# A minibinder against a bacterial J domain-containing protein

The surface covered by the binder, on a bacterial J domain-containing protein, consists of a glycine-rich loop, the helix that follows it, and part of a helix near the C-terminus. It mixes exposed hydrophobic side chains with charged ones.

Target sequence: MICWKCHERLSSLRCASCGALVPPPAQPELFGALGLDRRYHVEAEAIDGAWRRRSKDTHPDRFASASAVERRMALQWTATLNEARRVLRDPVTRAWYLATGKPHPAESGGPKLSPEFLEEIFELRMAAEDTPGAVRDTAAQLRARLDADLEDLFSRWERGEGDLSPVPERLSRLKYVDNLLRELPA

Starting binder: QSSSLSSSESKEERIEALVERLGRKGANPDEIRKIISFLAFFSDDSNAEDLAFLARLAERYLSQ

A model of the two together, with the target as the first chain:
């Protein structure tokens, strides 16, 4: 909000009055780093546009003759902006990030899935070499249902209805279904 | 990678134990290979209880 160096009101990451850089947060929120609202429904072009605008303000070349502190801030901003673009451009890592604060499943392996789902995936994998067309059709239907569930969860959440707690389980299911589809004969 | 996994079974240890049991029972080596490929297909970030359940399904499938 206020420049730390000259106390003028800020409209960007670099002060228009004195050129001082807003200090990067230690634990950045990735949508906020790009100046975007936290939403699932965002176009890749909007992510790229926000990234380009913010990168111009923080580019290390602008601070080559600045203090060591300001040069480090510029490098930290560049890394943060590049991470925000990478994570938020991909719908799956975006979904993980929104639901959990991390772009990937937890190292513990994600939530436990239902026995019924695991049985279905196992049976499809065992049938894949014998009836690949039928398996592909069934897996594609599972994929489409998961997409619709995730779409509904995020749409409701964006209206202030419900939360994203079911999302990690759905994303974990999606991983199994997508792996199956990739392994099927063409 | 490390011996620190000795207090709980890793994915690799569960798969090795399955292979040994099925080999001792005379299960078809090609079917064992298909099951190992399936179980290895899931990354280390899969839930350990889910992997254990899938291993039990594999044993049932091969026993027919």
């Amino acid at each position: 909000m206020i420049c730390w160096k000259c106390h003028e009101r800020l409209s960007s990451l670099r002060c228009a009055s004195c050129g001082a850089l807003v200090p990067p947060p230690a634990q950045p929120e990735l949508f906020g780093a790009l100046g975007l609202d936290r939403r699932y429904h965002v176009e890749a072009e909007a992510i790229d546009g926000a990234w380009r605008r913010r990168s111009k303000d923080t580019h290390p070349d602008r601070f080559a003759s600045a203090s060591a502190v300001e040069r480090r801030m510029a490098l930290q901003w560049t890394a943060t902006l590049n991470e925000a673009r990478r994570v938020l451009r991909d719908p799956v890592t975006r979904a993980w990030y929104l639901a959990t604060g991390k772009p990937h499943p937890a190292e513990s392996g994600g939530p436990k899935l239902s026995p019924e789902f695991l049985e279905e995936i196992f049976e499809l994998r065992m049938a894949a070499e014998d009836t690949p067309g039928a398996v592909r059709d069934t897996a594609a239907q599972l994929r489409a249902r998961l997409d619709a569930d995730l779409e509904d969860l995020f749409s409701r959440w964006e209206r202030g209805e419900g939360d994203l707690s079911p999302v990690p389980e759905r994303l974990s299911r999606l991983k199994y279904v997508d792996n199956l589809l990739r392994e099927l004969p063409a | 990678q490390s011996s620190s996994l000795s207090s709980s079974e890793s994915k690799e240890e569960r798969i090795e134990a399955l292979v040994e049991r099925l080999g001792r029972k005379g299960a078809n080596p090609d079917e064992i290979r298909k099951i190992i490929s399936f179980l290895a297909f899931f990354s280390d970030d899969s839930n350990a209880e889910d992997l254990a359940f899938l291993a039990r399904l594999a044993e049932r499938y091969l026993s027919q």

The binder has 64 residues, so every residue numbered above 100 belongs to the target. Binder helices 2 and 3 lie across the target's Leu118, Phe122 and Met126, while the central loop between them reaches Gly110 and Lys175. All structures and binding outcomes here are computational predictions, and none has been measured. Each design is made from, and compared with, the template, meaning the best design so far.

## The central loop and helix 2

Design 1 makes S46A in the central loop, where serine only grazes the target's Ser108, Gly109, Lys175 and Tyr176. Scoring S46A suggests essentially unchanged binding. Alanine is similarly loose against Gly109, Gly110 and Tyr176, so the hydroxyl seems to contribute little here. The starting binder remains the template.

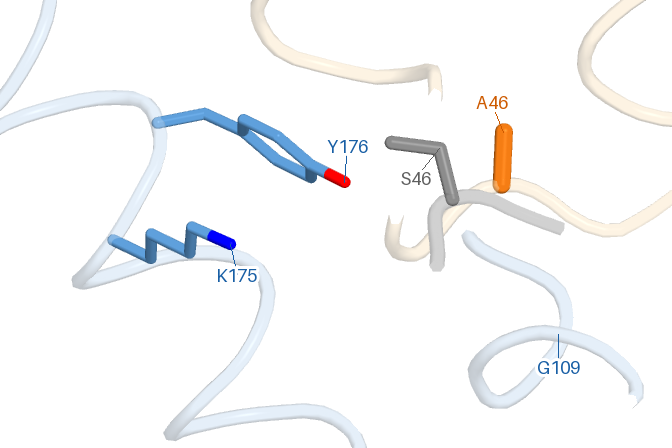
S46A near Gly109, Lys175 and Tyr176, with the old side chain in gray, the new one in orange and target residues in blue. These views use one predicted model apiece and draw its polar contacts as dashes; the text follows the consensus of the predictions, so the two can differ.

Design 2 makes I35V in helix 2, where isoleucine rests on the target's Met126. The I35V variant shows better predicted binding and becomes the template. Valine keeps the same contact with one carbon fewer. A smaller branched side chain may let the helix settle more comfortably, though the contacts alone do not explain the gain.

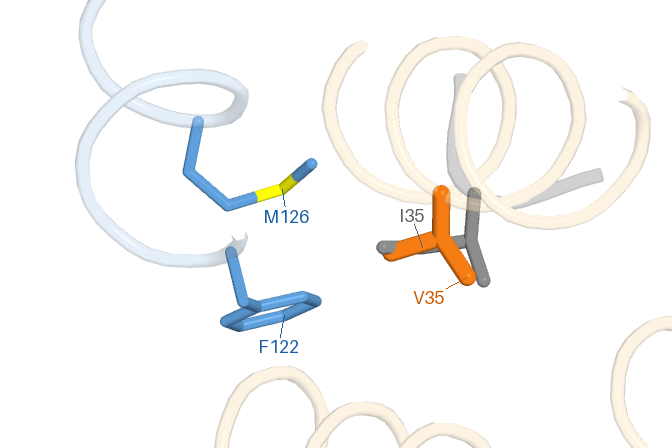
I35V beside the target's Phe122 and Met126.

Design 3 makes K34I, replacing a helix 2 lysine that lies against Met126 and hydrogen bonds to its backbone. With K34I, predicted affinity slips. Isoleucine still touches Met126 but cannot make the hydrogen bond, and the neighboring Arg33 loses its salt bridge to Glu129. New contacts from Phe42, Ser46 and Leu54 apparently do not compensate, which suggests that this position needs a polar tip.

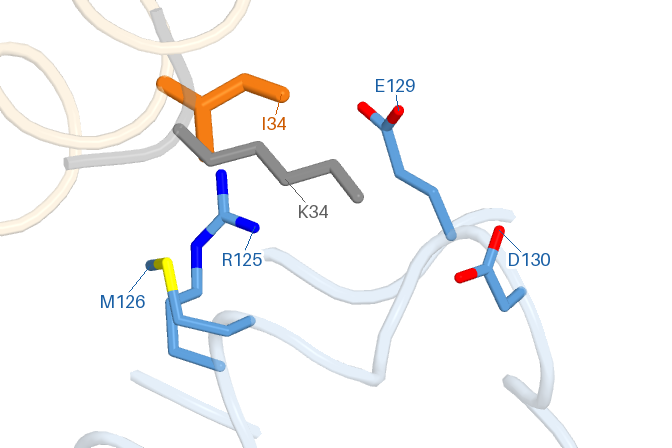
K34I with the target's Arg125, Met126, Glu129 and Asp130.

Design 4 combines V35F and S37E in helix 2, where valine contacts Met126 and serine hydrogen bonds to Arg125. Scoring the pair suggests poorer binding. Phenylalanine finds no stable partner, and glutamate only brushes Arg125 despite their opposite charges. The Arg33 salt bridge and the packing of Lys34 on Met126 also disappear. Either larger side chain could be disturbing this stretch.

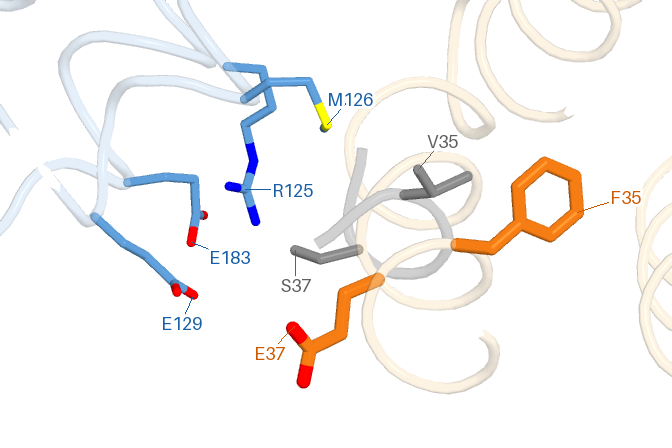
V35F and S37E with the target's Arg125, Met126, Glu129 and Glu183.

Design 5 makes S46A on the Val35 template, whose serine lightly touches Ser108, Gly109 and Tyr176. The variant shows about the same predicted binding. Alanine again sits loosely by Gly109, Gly110 and Tyr176, one marginal set of contacts replacing another, and the mutation is not kept.

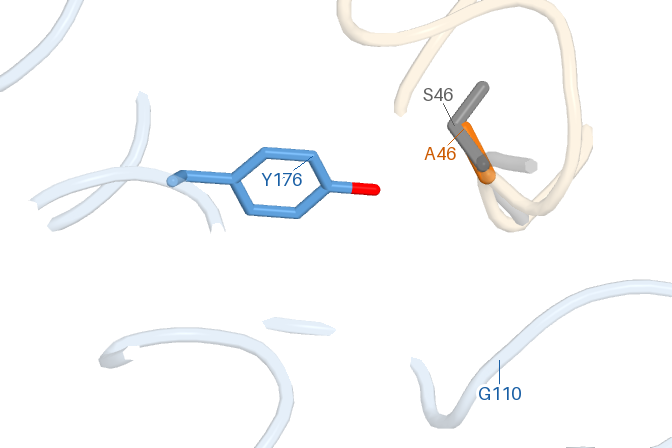
S46A beside the target's Gly110 and Tyr176.

Design 6 makes K34G, removing the side chain that packs against Met126 and bonds to its backbone. Where glycine is substituted, computed affinity falls. Position 34 leaves the interface, and Arg33, Val35 and Ser37 lose their contacts with Glu129, Met126 and Arg125, respectively. Lysine probably helps seat this whole stretch, and glycine may also destabilize the helix.

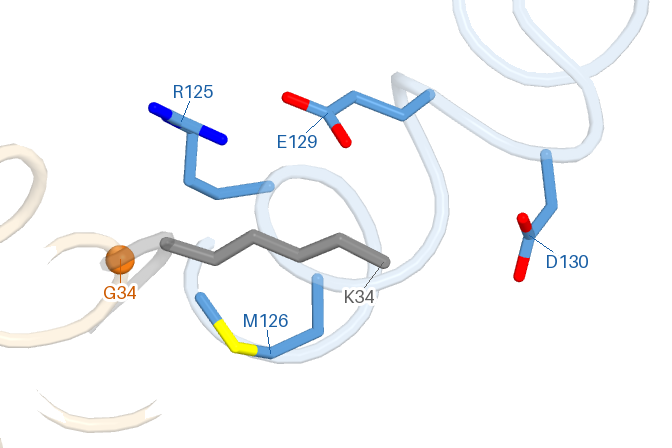
K34G with the target's Arg125, Met126, Glu129 and Asp130.

Design 7 makes N47P in the central loop, where asparagine hydrogen bonds to the Gly110 backbone and leans on Pro111 and Lys112. Scoring N47P suggests poorer binding, so the template keeps asparagine. Proline packs against Gly110 and Pro111 but gives up the hydrogen bond and the Lys112 contact, while Phe53 parts from Glu119. The cost may reflect how closely asparagine fits the target loop in this particular template.

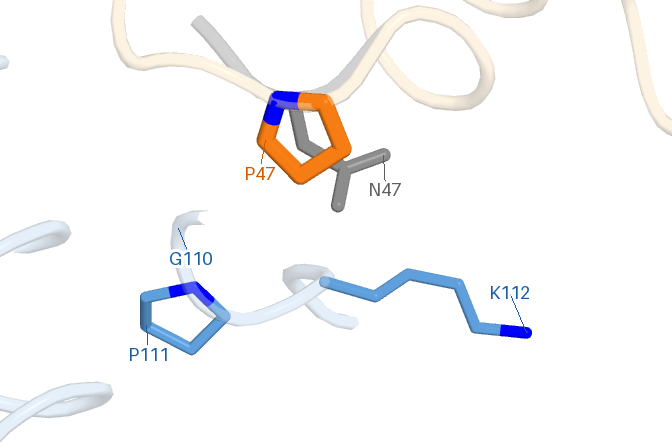
N47P against the target's Gly110, Pro111 and Lys112.

## The patch around Phe122

Design 8 pairs F38T in helix 2 with Y61F in helix 3. Phe38 covers the target's Ile121, Phe122 and Arg125, and Tyr61 lies on Phe122 and Met126. The double variant shows better predicted binding and becomes the template. Thr38 contacts Phe122, Arg125 and Met126, and Phe61 stays on Met126. Phe41 gains Ile121, Arg125 and Tyr176, although Asn47 lets go of Pro111 and Lys112, and Asp50 packs less against Leu113. Removing the ring at 38 may make room for Phe41, and removing the hydroxyl at 61 may suit the nonpolar methionine, but neither mutation is tested alone.

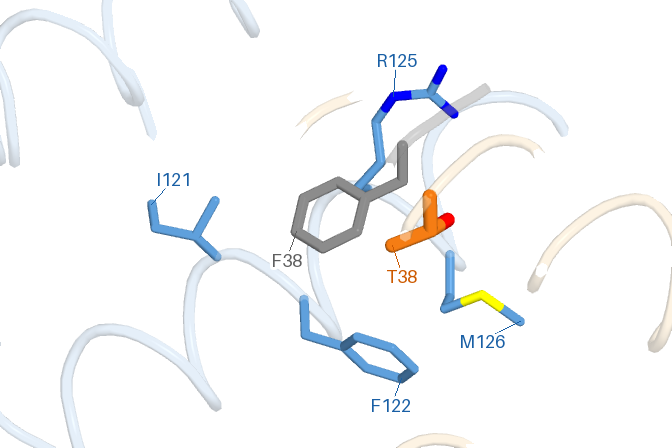
F38T with the target's Ile121, Phe122, Arg125 and Met126.

Design 9 makes L57Y in helix 3, where leucine sits against Glu119 and Phe122. With tyrosine there, predicted affinity drops sharply. The binder shifts on the target, Tyr57 holds no lasting contact, and Arg33, Ser37 and Thr38 lose interactions on the other helix. The ring is probably too large for the space that leucine fills.

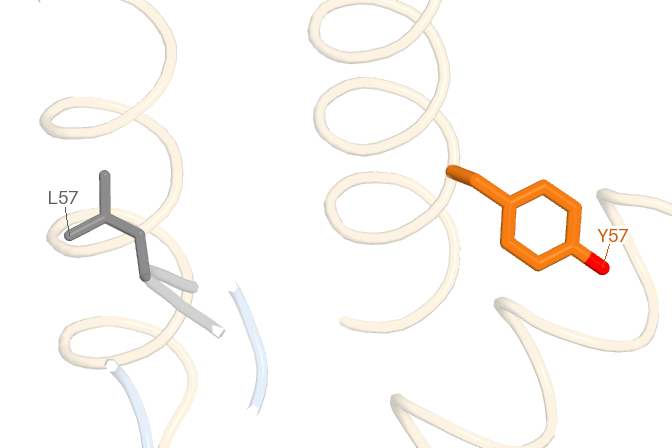
L57Y, with the old binder laid onto the new pose and no target residue near enough to draw.

## The charged edges

Design 10 makes R33L in helix 2, where arginine forms a salt bridge with the target's Glu129. Scoring R33L suggests poorer binding. Leucine makes no consistent target contact and the rest of the interface holds, so the lost charge pair is the likely cause.

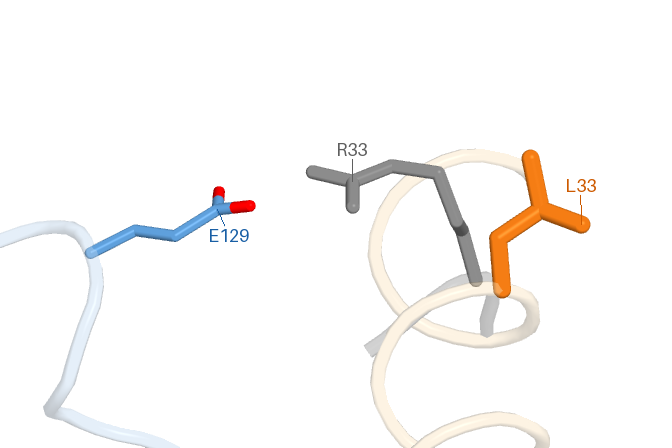
R33L opposite the target's Glu129.

Design 11 makes K34R. In the current template, Lys34 lies along Met126 and forms a salt bridge with Asp130. The K34R variant shows much poorer predicted binding. Arginine packs on Met126 and hydrogen bonds to its backbone, but misses Asp130. Ser37 also loses its bond to Arg125, and Phe41 and Asp45 lose packing on Ile121 and Lys175. Positive charge alone is evidently not enough, and lysine's reach and compact tip may matter too.

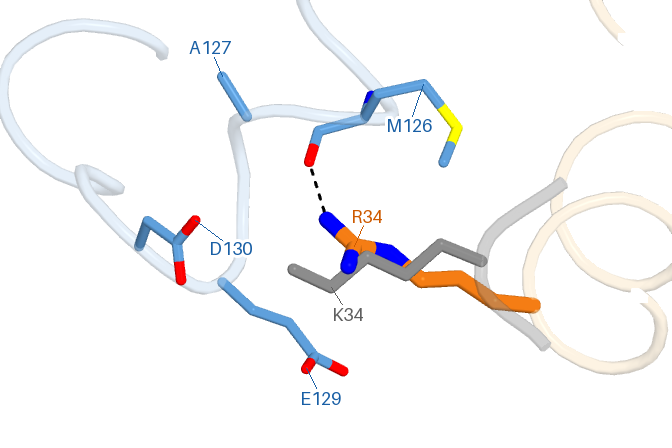
K34R with the target's Met126, Ala127, Glu129 and Asp130.

Design 12 makes D50E in helix 3, where aspartate nestles against Lys112 and Leu118 and hydrogen bonds to the Leu113 backbone. Where D50E is made, computed affinity falls steeply. The binder cannot be placed on the target with confidence, so there are no reliable new contacts to inspect. Since the charge is the same, the extra methylene plausibly pushes the carboxylate out of a tight hydrogen-bonding position.

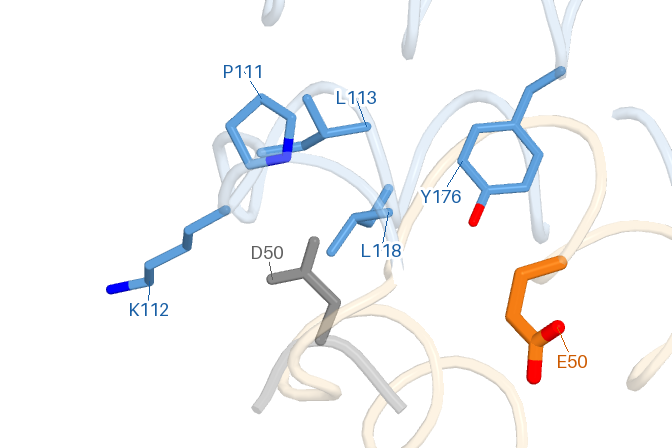
D50E laid onto the template's pose, with the target's Pro111, Lys112, Leu113, Leu118 and Tyr176.

## The central loop, the N-terminal region and helix 3

Design 13 makes S46A on the template carrying Val35, Thr38 and Phe61. Here serine hydrogen bonds to the target's Tyr176 through both its backbone and its side chain. Scoring S46A now suggests better binding, and this design becomes the template. Alanine retains the backbone bond, while the side-chain bond and the Arg60 salt bridge to Glu119 disappear. The contacts offer no explanation for the gain, but the contrast with designs 1 and 5 suggests that the mutation's value depends on its background.

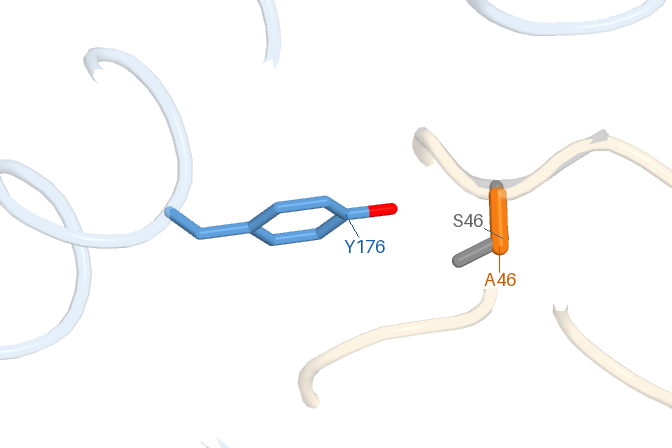
S46A beside the target's Tyr176.

Design 14 combines S3P and N47P. Ser3, in the N-terminal tail, has no regular target contact, and Asn47 hydrogen bonds to the Gly110 backbone. The variant shows roughly unchanged predicted binding and is not adopted. Pro3 stays off the interface, and Pro47 packs against Gly110. Proline may cost less than in design 7 because this template's asparagine no longer packs on Pro111 and Lys112, though an effect of S3P cannot be excluded.

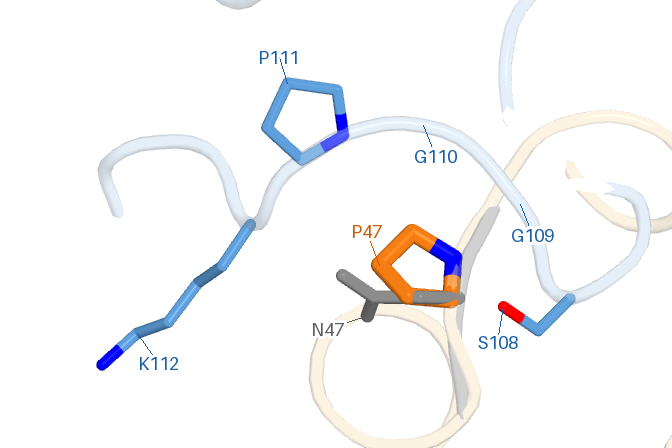
N47P beside the target loop from Ser108 to Lys112.

Design 15 makes K11F in helix 1, where lysine just skims the target's Ser108. With K11F, predicted affinity drops heavily, and no dependable binding arrangement emerges. So faint a contact does not account for the loss. An aromatic ring in place of a charge might disturb the binder's own fold or its approach to the target loop.

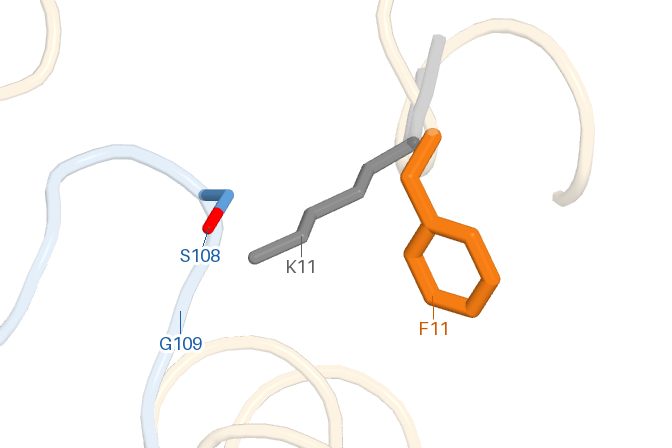
K11F laid onto the template's pose, near the target's Ser108 and Gly109.

Design 16 pairs E49M and L57I in helix 3, where glutamate rests against Lys112 and leucine against Glu119 and Phe122. Scoring the pair suggests poorer binding. Methionine hardly reaches Lys112, while isoleucine keeps leucine's partners. Phe42, Arg60 and Phe61 gain contacts, but Thr38 leaves Met126, and the backbone bonds from Asp45 to Gly110 and Ala46 to Tyr176 are lost. The missing negative charge, the changed branching, or both may unseat the central loop.

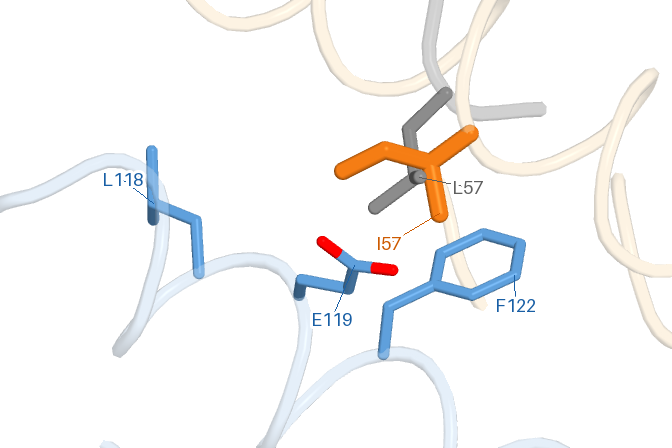
L57I with the target's Leu118, Glu119 and Phe122.

Design 17 makes S7A in helix 1, at a serine with no persistent target contact. The S7A variant shows similar predicted binding, and the template stays. Alanine is likewise clear of the target, which fits a neutral result. The Arg60 salt bridge to Glu119 returns without evident benefit.

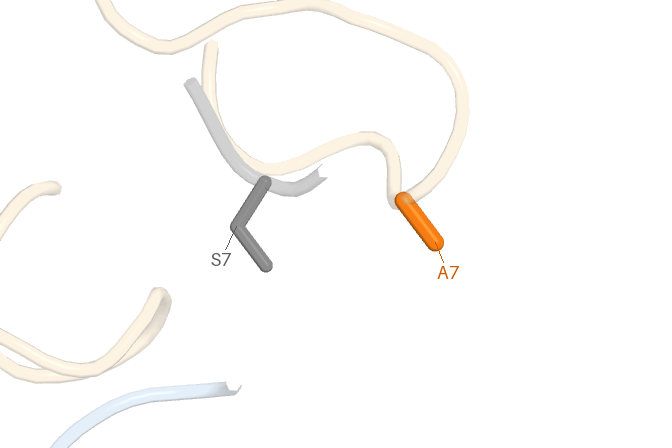
S7A, with the old binder laid onto the new pose and no target residue within drawing range.

Design 18 combines A46I in the central loop with F53L in helix 3. Ala46 bonds through its backbone to Tyr176, and Phe53 covers Pro115 and Leu118. Where both mutations are made, computed affinity slips. Ile46 only grazes Tyr176, while Leu53 keeps both partners. Ser43 picks up a backbone bond to Tyr176 and Phe42 reaches Leu118, but Asp45 and Glu49 lose packing on Tyr176 and Lys112. Isoleucine may crowd the loop, or leucine may cover its patch less fully.

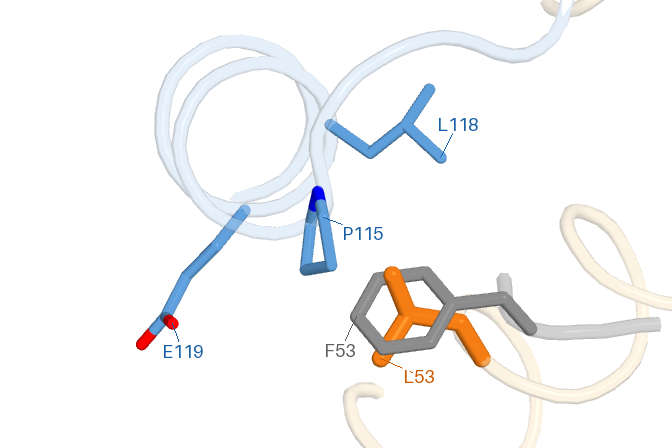
F53L with the target's Pro115, Leu118 and Glu119.

## The whole interface

The best binder is design 13, which carries I35V, F38T, S46A and Y61F. It is predicted to bind far better than the starting binder, with a confidently modelled interface.

Final binder: QSSSLSSSESKEERIEALVERLGRKGANPDEIRKVISTLAFFSDDANAEDLAFLARLAERFLSQ

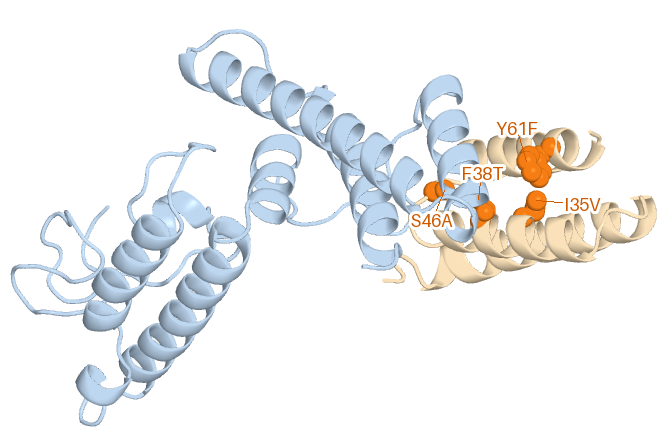
The final complex, with the target in pale blue, the binder in pale orange and side chains that differ from the start as orange spheres.

The predictions favor a hydrophobic center of carefully matched sizes. On the binder, Phe41 and Phe42 cover the target's Ile121 and Tyr176, with Phe41 extending to Asn179, Leu180 and Glu183. Phe53, Leu54, Leu57 and Ala58 cover the strip formed by Pro115, Leu118 and Phe122. Around Met126, the favored arrangement is a small valine at 35, with Thr38 and Phe61 as a pair.

At the edges, the models favor specific polar partners: Arg33 for Glu129, Lys34 for Asp130, and the short Asp50 for the Leu113 backbone. The best design also pairs Ser37 with Arg125, Asp45 with Lys175 and Glu49 with Lys112. Its central loop bonds to Gly110 and Tyr176, with alanine preferred at 46 once Thr38 and Phe61 are present.

The predictions argue against aromatic rings at 11 and 57, against losing the charge at 33, and against replacing Lys34 with isoleucine, glycine or arginine. Glutamate at 50 is strongly disfavored even though it preserves the charge. Added bulk at 35, 37 or 46 is suspect, though seen only in double mutants, and proline at 47 brings no predicted gain.